# A nanobody against a STAS domain

Our starting design is a nanobody that rests its CDR2 and CDR3 loops on a mostly helical face of a STAS domain-containing protein from Betaproteobacteria.

Target: MIRDAGDRIEVSGPLTLGKAREMLEAGSALIKRPETVFDLSRVKEVDSSGLTVVFGWVRAAKSQGKTARISNPPQNLLSLAALYGVTELLPLA

Starting nanobody: QVQLVESGGGLVQAGGSLRLSCAASERIFSTHNMGWFRQAPGKEREFVAAILKLFDITDYADSVKGRFTISRDNNKNTISLQMNSLKPEDTAVYYCAAMPLPGNYRSVSNVEHWGQGTQVTVSS

Here is the predicted structure of the unmutated complex.
Amino acid sequence: MIRDAGDRIEVSGPLTLGKAREMLEAGSALIKRPETVFDLSRVKEVDSSGLTVVFGWVRAAKSQGKTARISNPPQNLLSLAALYGVTELLPLA
Amino acid sequence: QVQLVESGGGLVQAGGSLRLSCAASERIFSTHNMGWFRQAPGKEREFVAAILKLFDITDYADSVKGRFTISRDNNKNTISLQMNSLKPEDTAVYYCAAMPLPGNYRSVSNVEHWGQGTQVTVSS
């Protein structure tokens, strides 16, 4: 589930293969400000599709001349980023 | 047969542009990160650019950011490197590379397959 909280976009529920397309589309639709922060503090489940979703939000923002960043990444997202060698590419707020 | 085939190298004046291409088998293209490395005379081979298949993102060495653009054509199983604003220090043999997943795609020692290389020479 993704909700516009005004100052940030709150993300809850899984960032996994079964939800990736839904989460990508829902989050992308809420990119309206020059800078958007996706708050991941309520995300518990992540697989490699979660990284794909995060990078997908960045591309969606960039295509509109905007930026997207994430806050409060769960540890398993950080571990997957390290596994794939992309830790330094994460769009951390 | 696993084979990476580069093309597009040549001689160009400083400030000019070149476009390199690399064709790979569908099997390699679908299972690897793809990128470019280069080796200048008397220097070690170094990372230039990569396109990360799983995440659809690109990464560049600091020395080429803003001037080089890597791209991918899934229909032709090719990657390309558009090189703009070329400088004499860009002179090198450029190698297409296939890097396994997962792994450090910037590390020469992790490259699984290399192309034969194509010479790029930038004159002042």

Numbering is sequential along each chain, with no antibody scheme, and every substitution is in the binder. All structures and binding outcomes here are computed, and none has been measured.

In CDR2, the binder's Phe55 sits among target Leu51, Phe55, Tyr84 and Val86, its backbone hydrogen-bonded to target Arg59. Binder Asp56 forms a salt bridge with that arginine. Binder Leu54 meets target Tyr84, Ile57 meets target Phe55 and Leu89, and Asp59 also reaches target Leu89. From CDR3, Pro102 lies against target Leu83 and Tyr84.

## CDR2 and the hydrophobic patch

We begin with methionine in place of Phe55 and arginine in place of Ile57, and predicted affinity falls sharply. No reliable pose emerges, but losing a ring and bringing charge into a greasy patch are plausible causes.

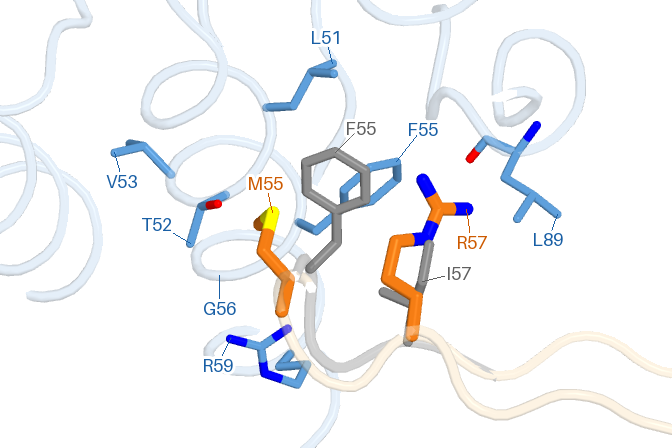
Met55 and Arg57 overlaid on the earlier pose near target Leu51, Phe55 and Leu89, with old side chains gray, new ones orange and target residues blue. Throughout, dashed lines are the polar contacts of just the one model drawn; the discussion ignores those that don't recur across predictions.

Take asparagine in place of Phe55 and aspartate in place of Ile57. The computed verdict is a large loss. The pose is again uncertain, and these polar groups probably cannot replace the hydrophobic packing.

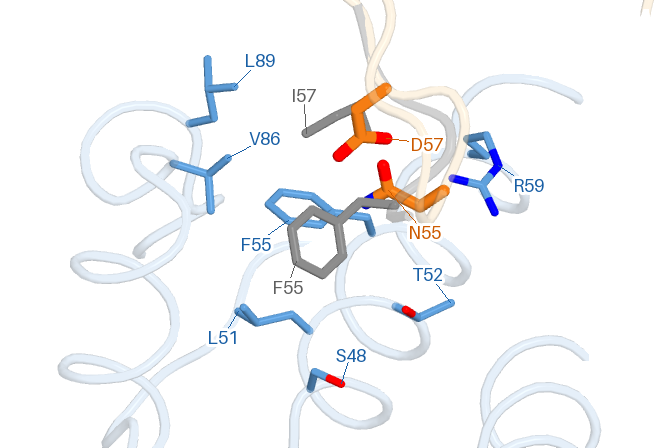
Asn55 and Asp57 overlaid on the earlier pose near target Leu51, Phe55 and Leu89.

With tyrosine in place of Leu54 and methionine in place of Phe55, the binder is predicted to hold much less firmly. Both offer nonpolar surface, so shape may matter too, though there is no trustworthy pose to inspect.

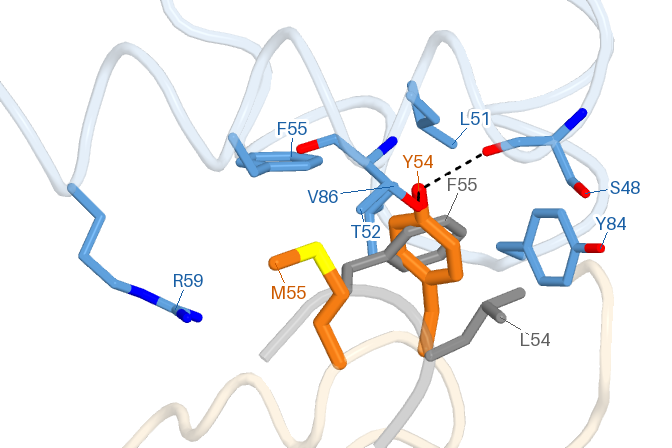
Tyr54 and Met55 near target Leu51, Phe55 and Tyr84.

## Around target Tyr84 and Arg59

If we put proline in place of Leu54 and tryptophan in place of Tyr105, expected binding drops steeply. The model cannot place this mutant confidently. Proline may distort CDR2, while tryptophan adds bulk where tyrosine only grazed the target.

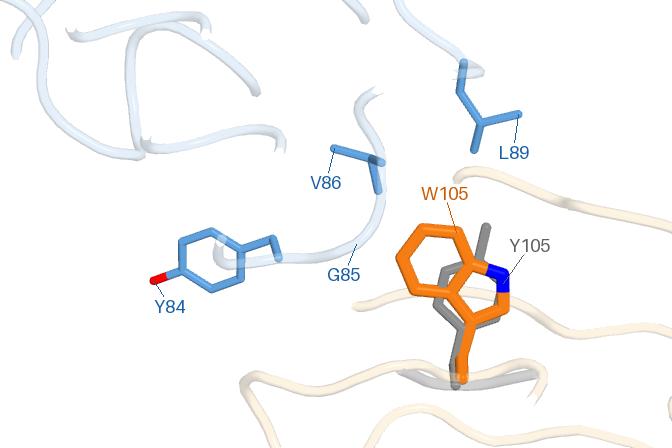
Trp105 overlaid on the earlier pose near target Tyr84, Gly85, Val86 and Leu89.

Against the running best, a mutant with tryptophan in place of Asp56 and leucine in place of Tyr105 is predicted to be far inferior. Its pose is unresolved, but tryptophan cannot supply the charge that paired with target Arg59.

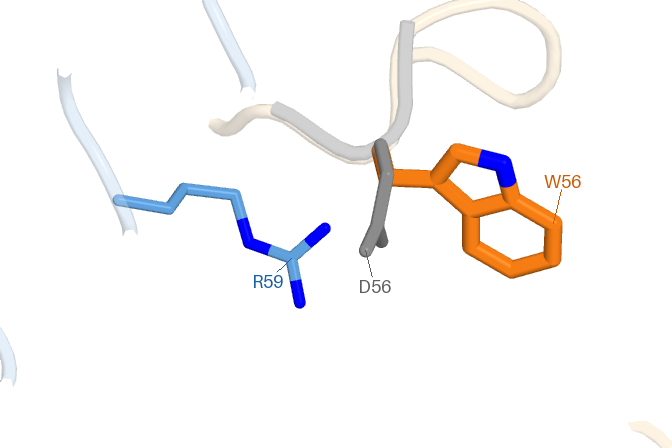
Trp56 beside target Arg59.

Asparagine in place of Leu54, leucine in place of Phe55 and glutamine in place of Asp56 give a large predicted loss. A hydrophobic contact, a ring and a charge change together, and without a dependable pose we cannot apportion blame.

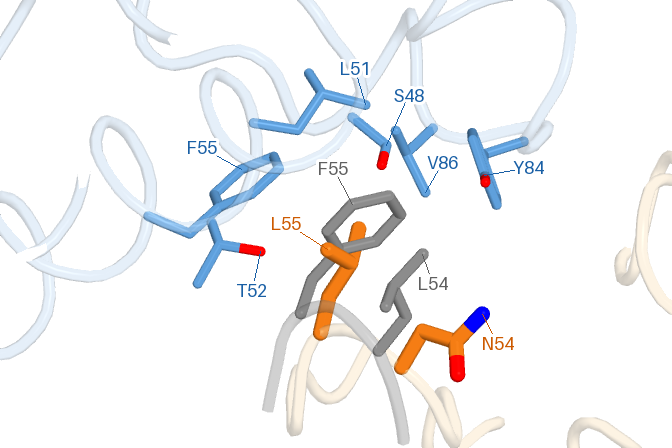
Asn54 and Leu55 near target Leu51, Phe55 and Tyr84.

Now take phenylalanine in place of Leu54, glutamine in place of Gly103 and glutamate in place of Tyr105. The computed verdict is much weaker binding. All three original residues lay near target Tyr84, and no credible pose shows what changes there.

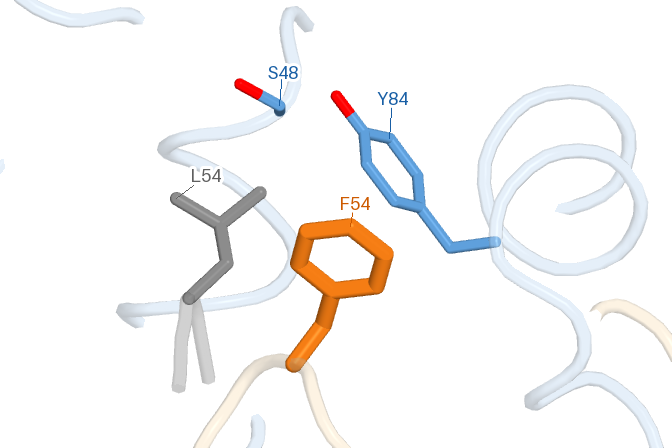
Phe54 near target Ser48 and Tyr84.

With methionine in place of Leu54, arginine in place of Pro102 and phenylalanine in place of Tyr105, the binder is predicted to hold far more firmly. Met54 keeps the contact with target Tyr84, and Arg102 keeps those with target Leu83 and Tyr84. Phe105 settles against target Gly85, where tyrosine made only glancing contact, and binder Arg106 gains a salt bridge to target Glu88. Glycine leaves backbone exposed for a ring to lie on, which may help, but no substitution is isolated. All three carry forward in the new running best.

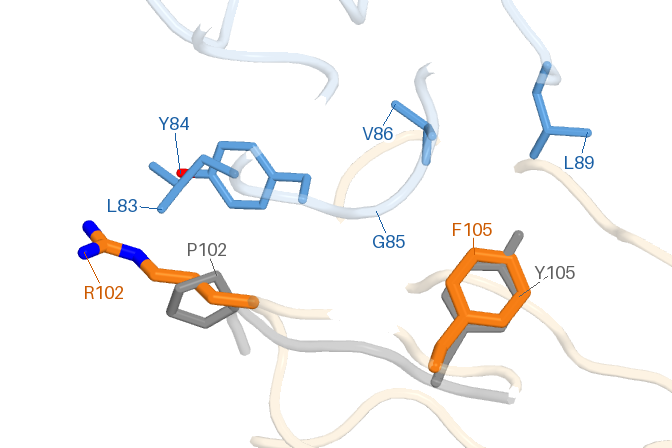
Arg102 and Phe105 near target Leu83, Tyr84 and Gly85.

If we add isoleucine in place of Lys53 and glutamate in place of Asp56, expected binding goes up. Position 53 has no lasting target contact either way. In the running best, Asp56 had kept only a backbone hydrogen bond to target Arg59, whereas Glu56 lies against it and forms a salt bridge. The extra reach may explain the gain, though Ile53 could act indirectly. Both carry forward.

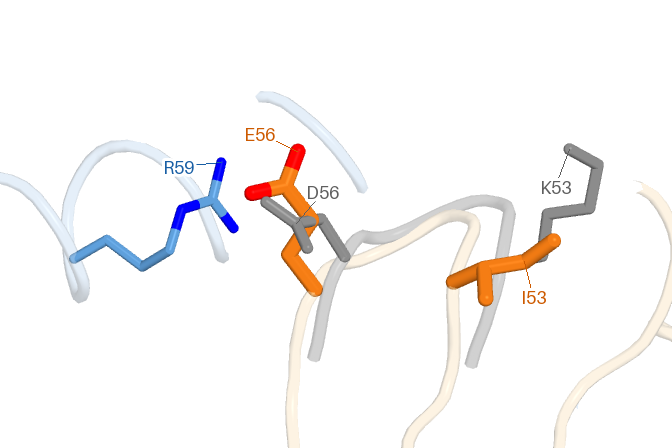
The Ile53 and Glu56 substitutions, shown with target Arg59.

## The two loops together

Against this running best, a mutant with tyrosine in place of Phe55, alanine in place of Gly103 and leucine in place of Phe105 is predicted to be far inferior. The pose shifts. Tyr55 leaves target Leu51, Tyr84 and Val86, and the backbone hydrogen bond from position 103 to target Leu83 gives way to one with Tyr84. Binder Met54, Glu56 and Asp59 lose their packing, and new contacts with target Leu17, Ser48 and Thr52 apparently do not compensate.

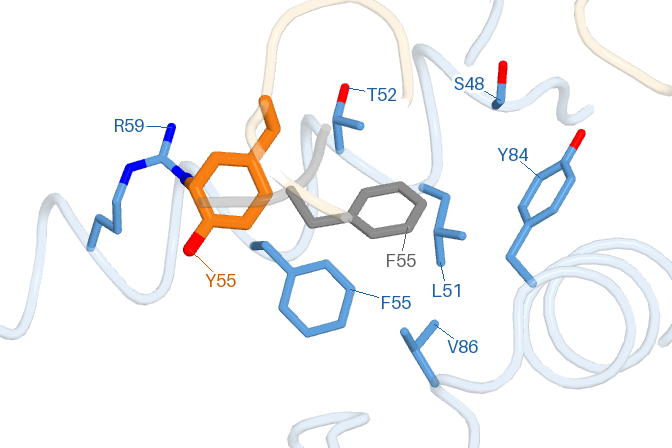
Tyr55 near target Thr52, Phe55 and Arg59.

Aspartate in place of Glu56, proline in place of Leu101 and lysine in place of Arg106 lower predicted affinity. Position 101 still just brushes target Tyr84. Lys106 bridges to target Glu88, which Arg106 was by now only grazing, but Asp56 gives up the salt bridge to target Arg59. That suggests the Arg59 pairing matters more.

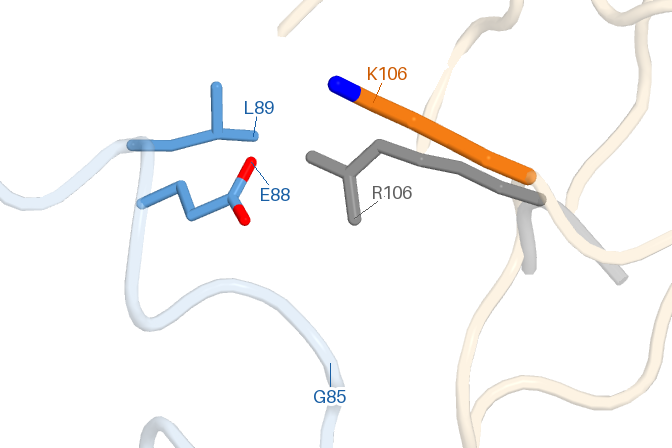
Lys106 near target Gly85, Glu88 and Leu89.

Consider phenylalanine in place of Met54 and tyrosine in place of Leu101. The computed verdict is a large loss. Tyr101 gains contact with target Tyr84, but Phe54 leaves it, and binder Glu56 loses its packing and salt bridge with target Arg59. The added bulk may unseat CDR2.

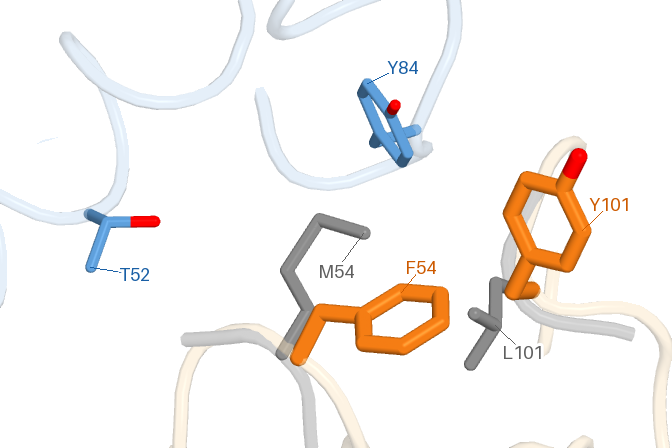
Phe54 and Tyr101 near target Thr52 and Tyr84.

With serine in place of Ile57 and alanine in place of Phe105, the binder is predicted to hold much less firmly. Ser57 loses target Leu89 and scarcely reaches target Phe55, while Ala105 loses target Gly85. Both seem too small to cover those surfaces.

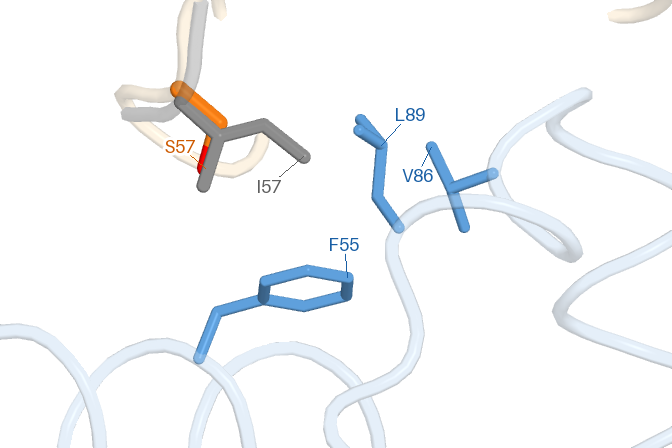
Ser57 near target Phe55, Val86 and Leu89.

If we put alanine in place of Phe105 and leucine in place of Arg106, expected binding falls a long way. Ala105 only skims target Gly85, and Leu106 loses arginine's light contacts around target Glu88. This edge of CDR3 seems to contribute even with CDR2 unchanged.

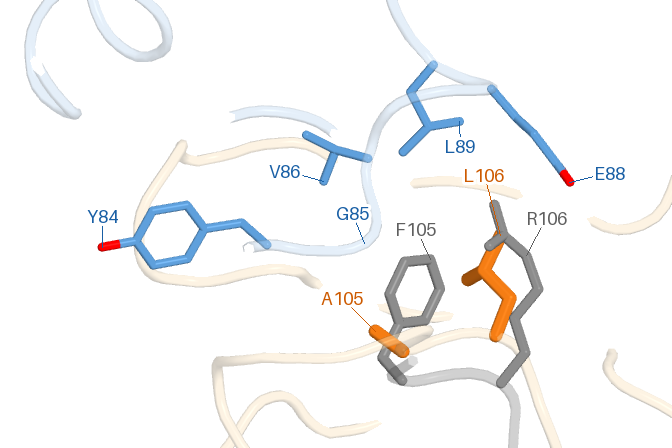
Ala105 and Leu106 near target Gly85 and Glu88.

## The patch and its rim

Against the running best, a mutant with tyrosine in place of Phe55, valine in place of Asp59 and methionine in place of Leu101 is predicted to be far inferior. Tyr55 keeps phenylalanine's contacts and adds target Thr52, Met101 gains target Tyr84, and Val59 slips back from target Leu89. These contacts hardly explain so large a loss, though burying a hydroxyl could be costly.

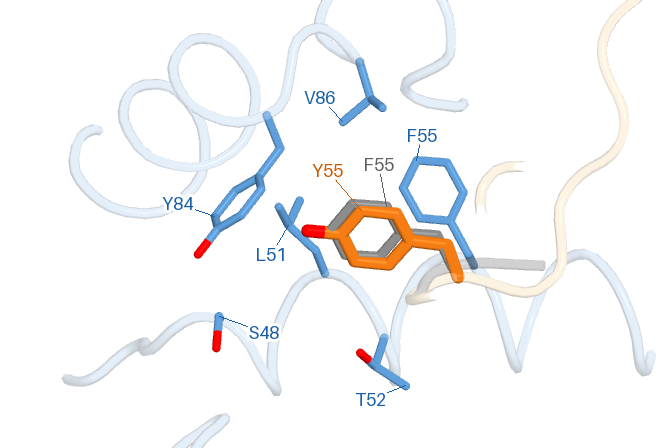
Tyr55 among target Leu51, Thr52, Phe55, Tyr84 and Val86.

Phenylalanine in place of Leu52, asparagine in place of Asp59 and leucine in place of Phe105 cut predicted affinity sharply. Phe52 presses closer to target Val86 and Leu89, and Asn59 keeps target Leu89, but Leu105 loses target Gly85. The missing ring is a plausible contributor.

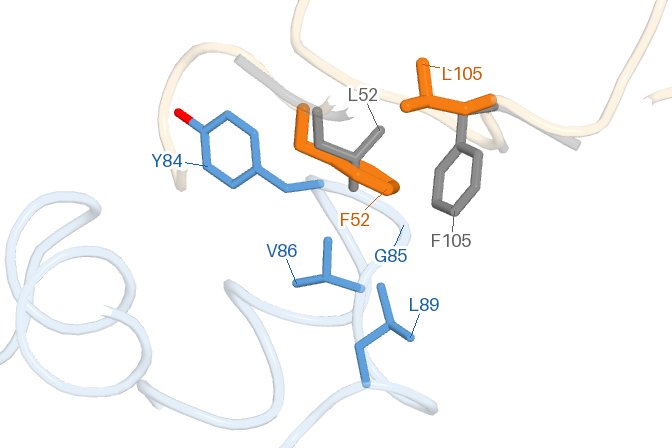
Phe52 and Leu105 near target Gly85, Val86 and Leu89.

Take leucine in place of Phe55, glycine in place of Leu101 and asparagine in place of Phe105. The computed verdict is much weaker binding. Leu55 stays in the patch, but both it and binder Arg102 lose target Tyr84. Gly101 remains marginal, and Asn105 trades packing for a hydrogen bond to that tyrosine's backbone, apparently a poor exchange.

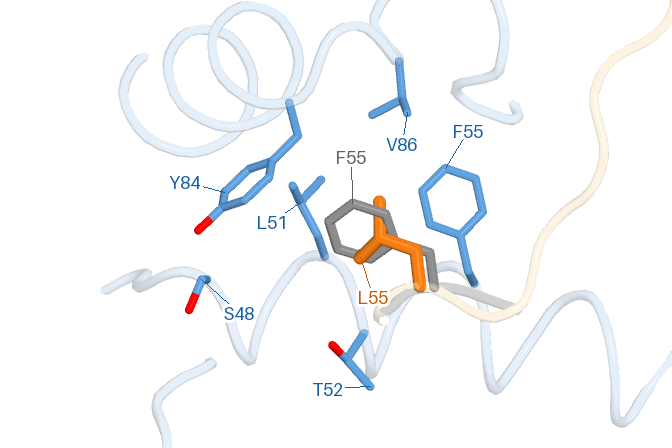
Leu55 near target Leu51, Phe55, Tyr84 and Val86.

With tyrosine in place of Phe55 and serine in place of Gly103, the binder is predicted to hold far less firmly. No reliable pose emerges. The added hydroxyl may suit the patch poorly, or serine may disturb the backbone pairing with target Leu83.

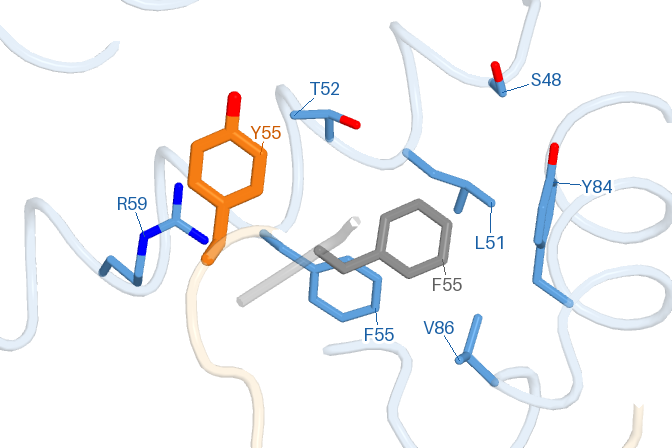
Tyr55 overlaid on the earlier pose near target Leu51, Phe55 and Tyr84.

If we put phenylalanine in place of Leu101 and serine in place of Phe105, expected binding drops heavily. Phe101, like leucine, only brushes target Tyr84, while Ser105 loses target Gly85, making position 105 the likelier cause.

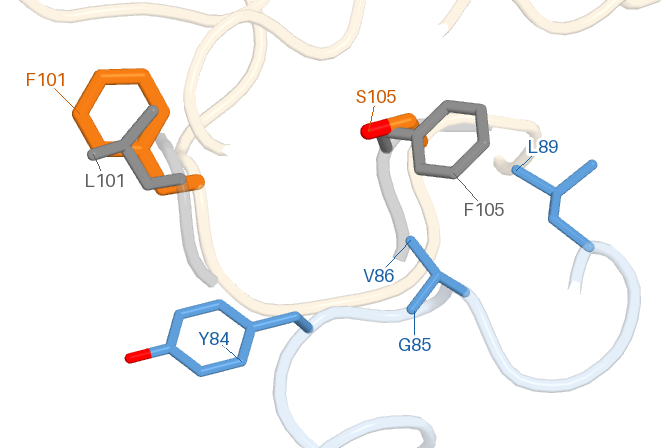
Phe101 and Ser105 near target Tyr84 and Gly85.

## What this surface asks of a binder

The overall best carries Ile53, Met54, Glu56, Arg102 and Phe105. Its modelled interface is confident, and it is predicted to bind far better than the start.

Final nanobody: QVQLVESGGGLVQAGGSLRLSCAASERIFSTHNMGWFRQAPGKEREFVAAILIMFEITDYADSVKGRFTISRDNNKNTISLQMNSLKPEDTAVYYCAAMPLRGNFRSVSNVEHWGQGTQVTVSS

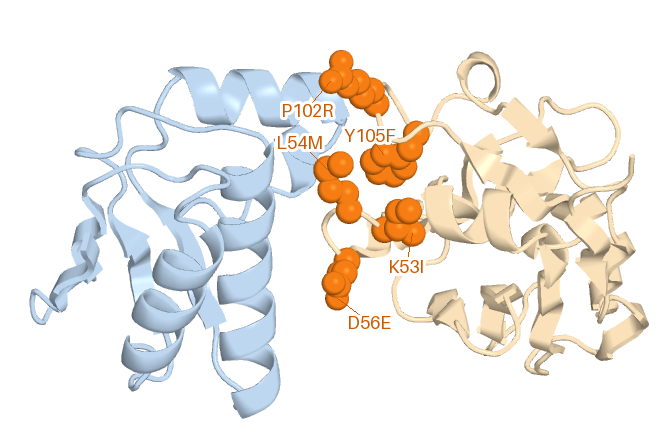
The final complex, with the target pale blue, the binder pale orange and side chains that differ from the start as orange spheres.

No substitution was tested alone, so these preferences are inferences. In the binder's CDR2, the predictions favor phenylalanine at 55 and hydrophobic isoleucine at 57 to cover the patch around target Phe55. They favor flexible methionine at 54 against target Tyr84, a long acid at 56 to reach target Arg59, and keeping Asp59 beside target Leu89.

In CDR3, they favor arginine at 102 along target Leu83 and Tyr84, glycine at 103 for backbone pairing with target Leu83, and phenylalanine at 105 over target Gly85.

They disfavor replacing binder Phe55, even with tyrosine, and placing rings at 54, polar groups at 57 or smaller side chains at 105. Extra contacts at the rim do not appear to repay losses in the hydrophobic patch or at target Arg59.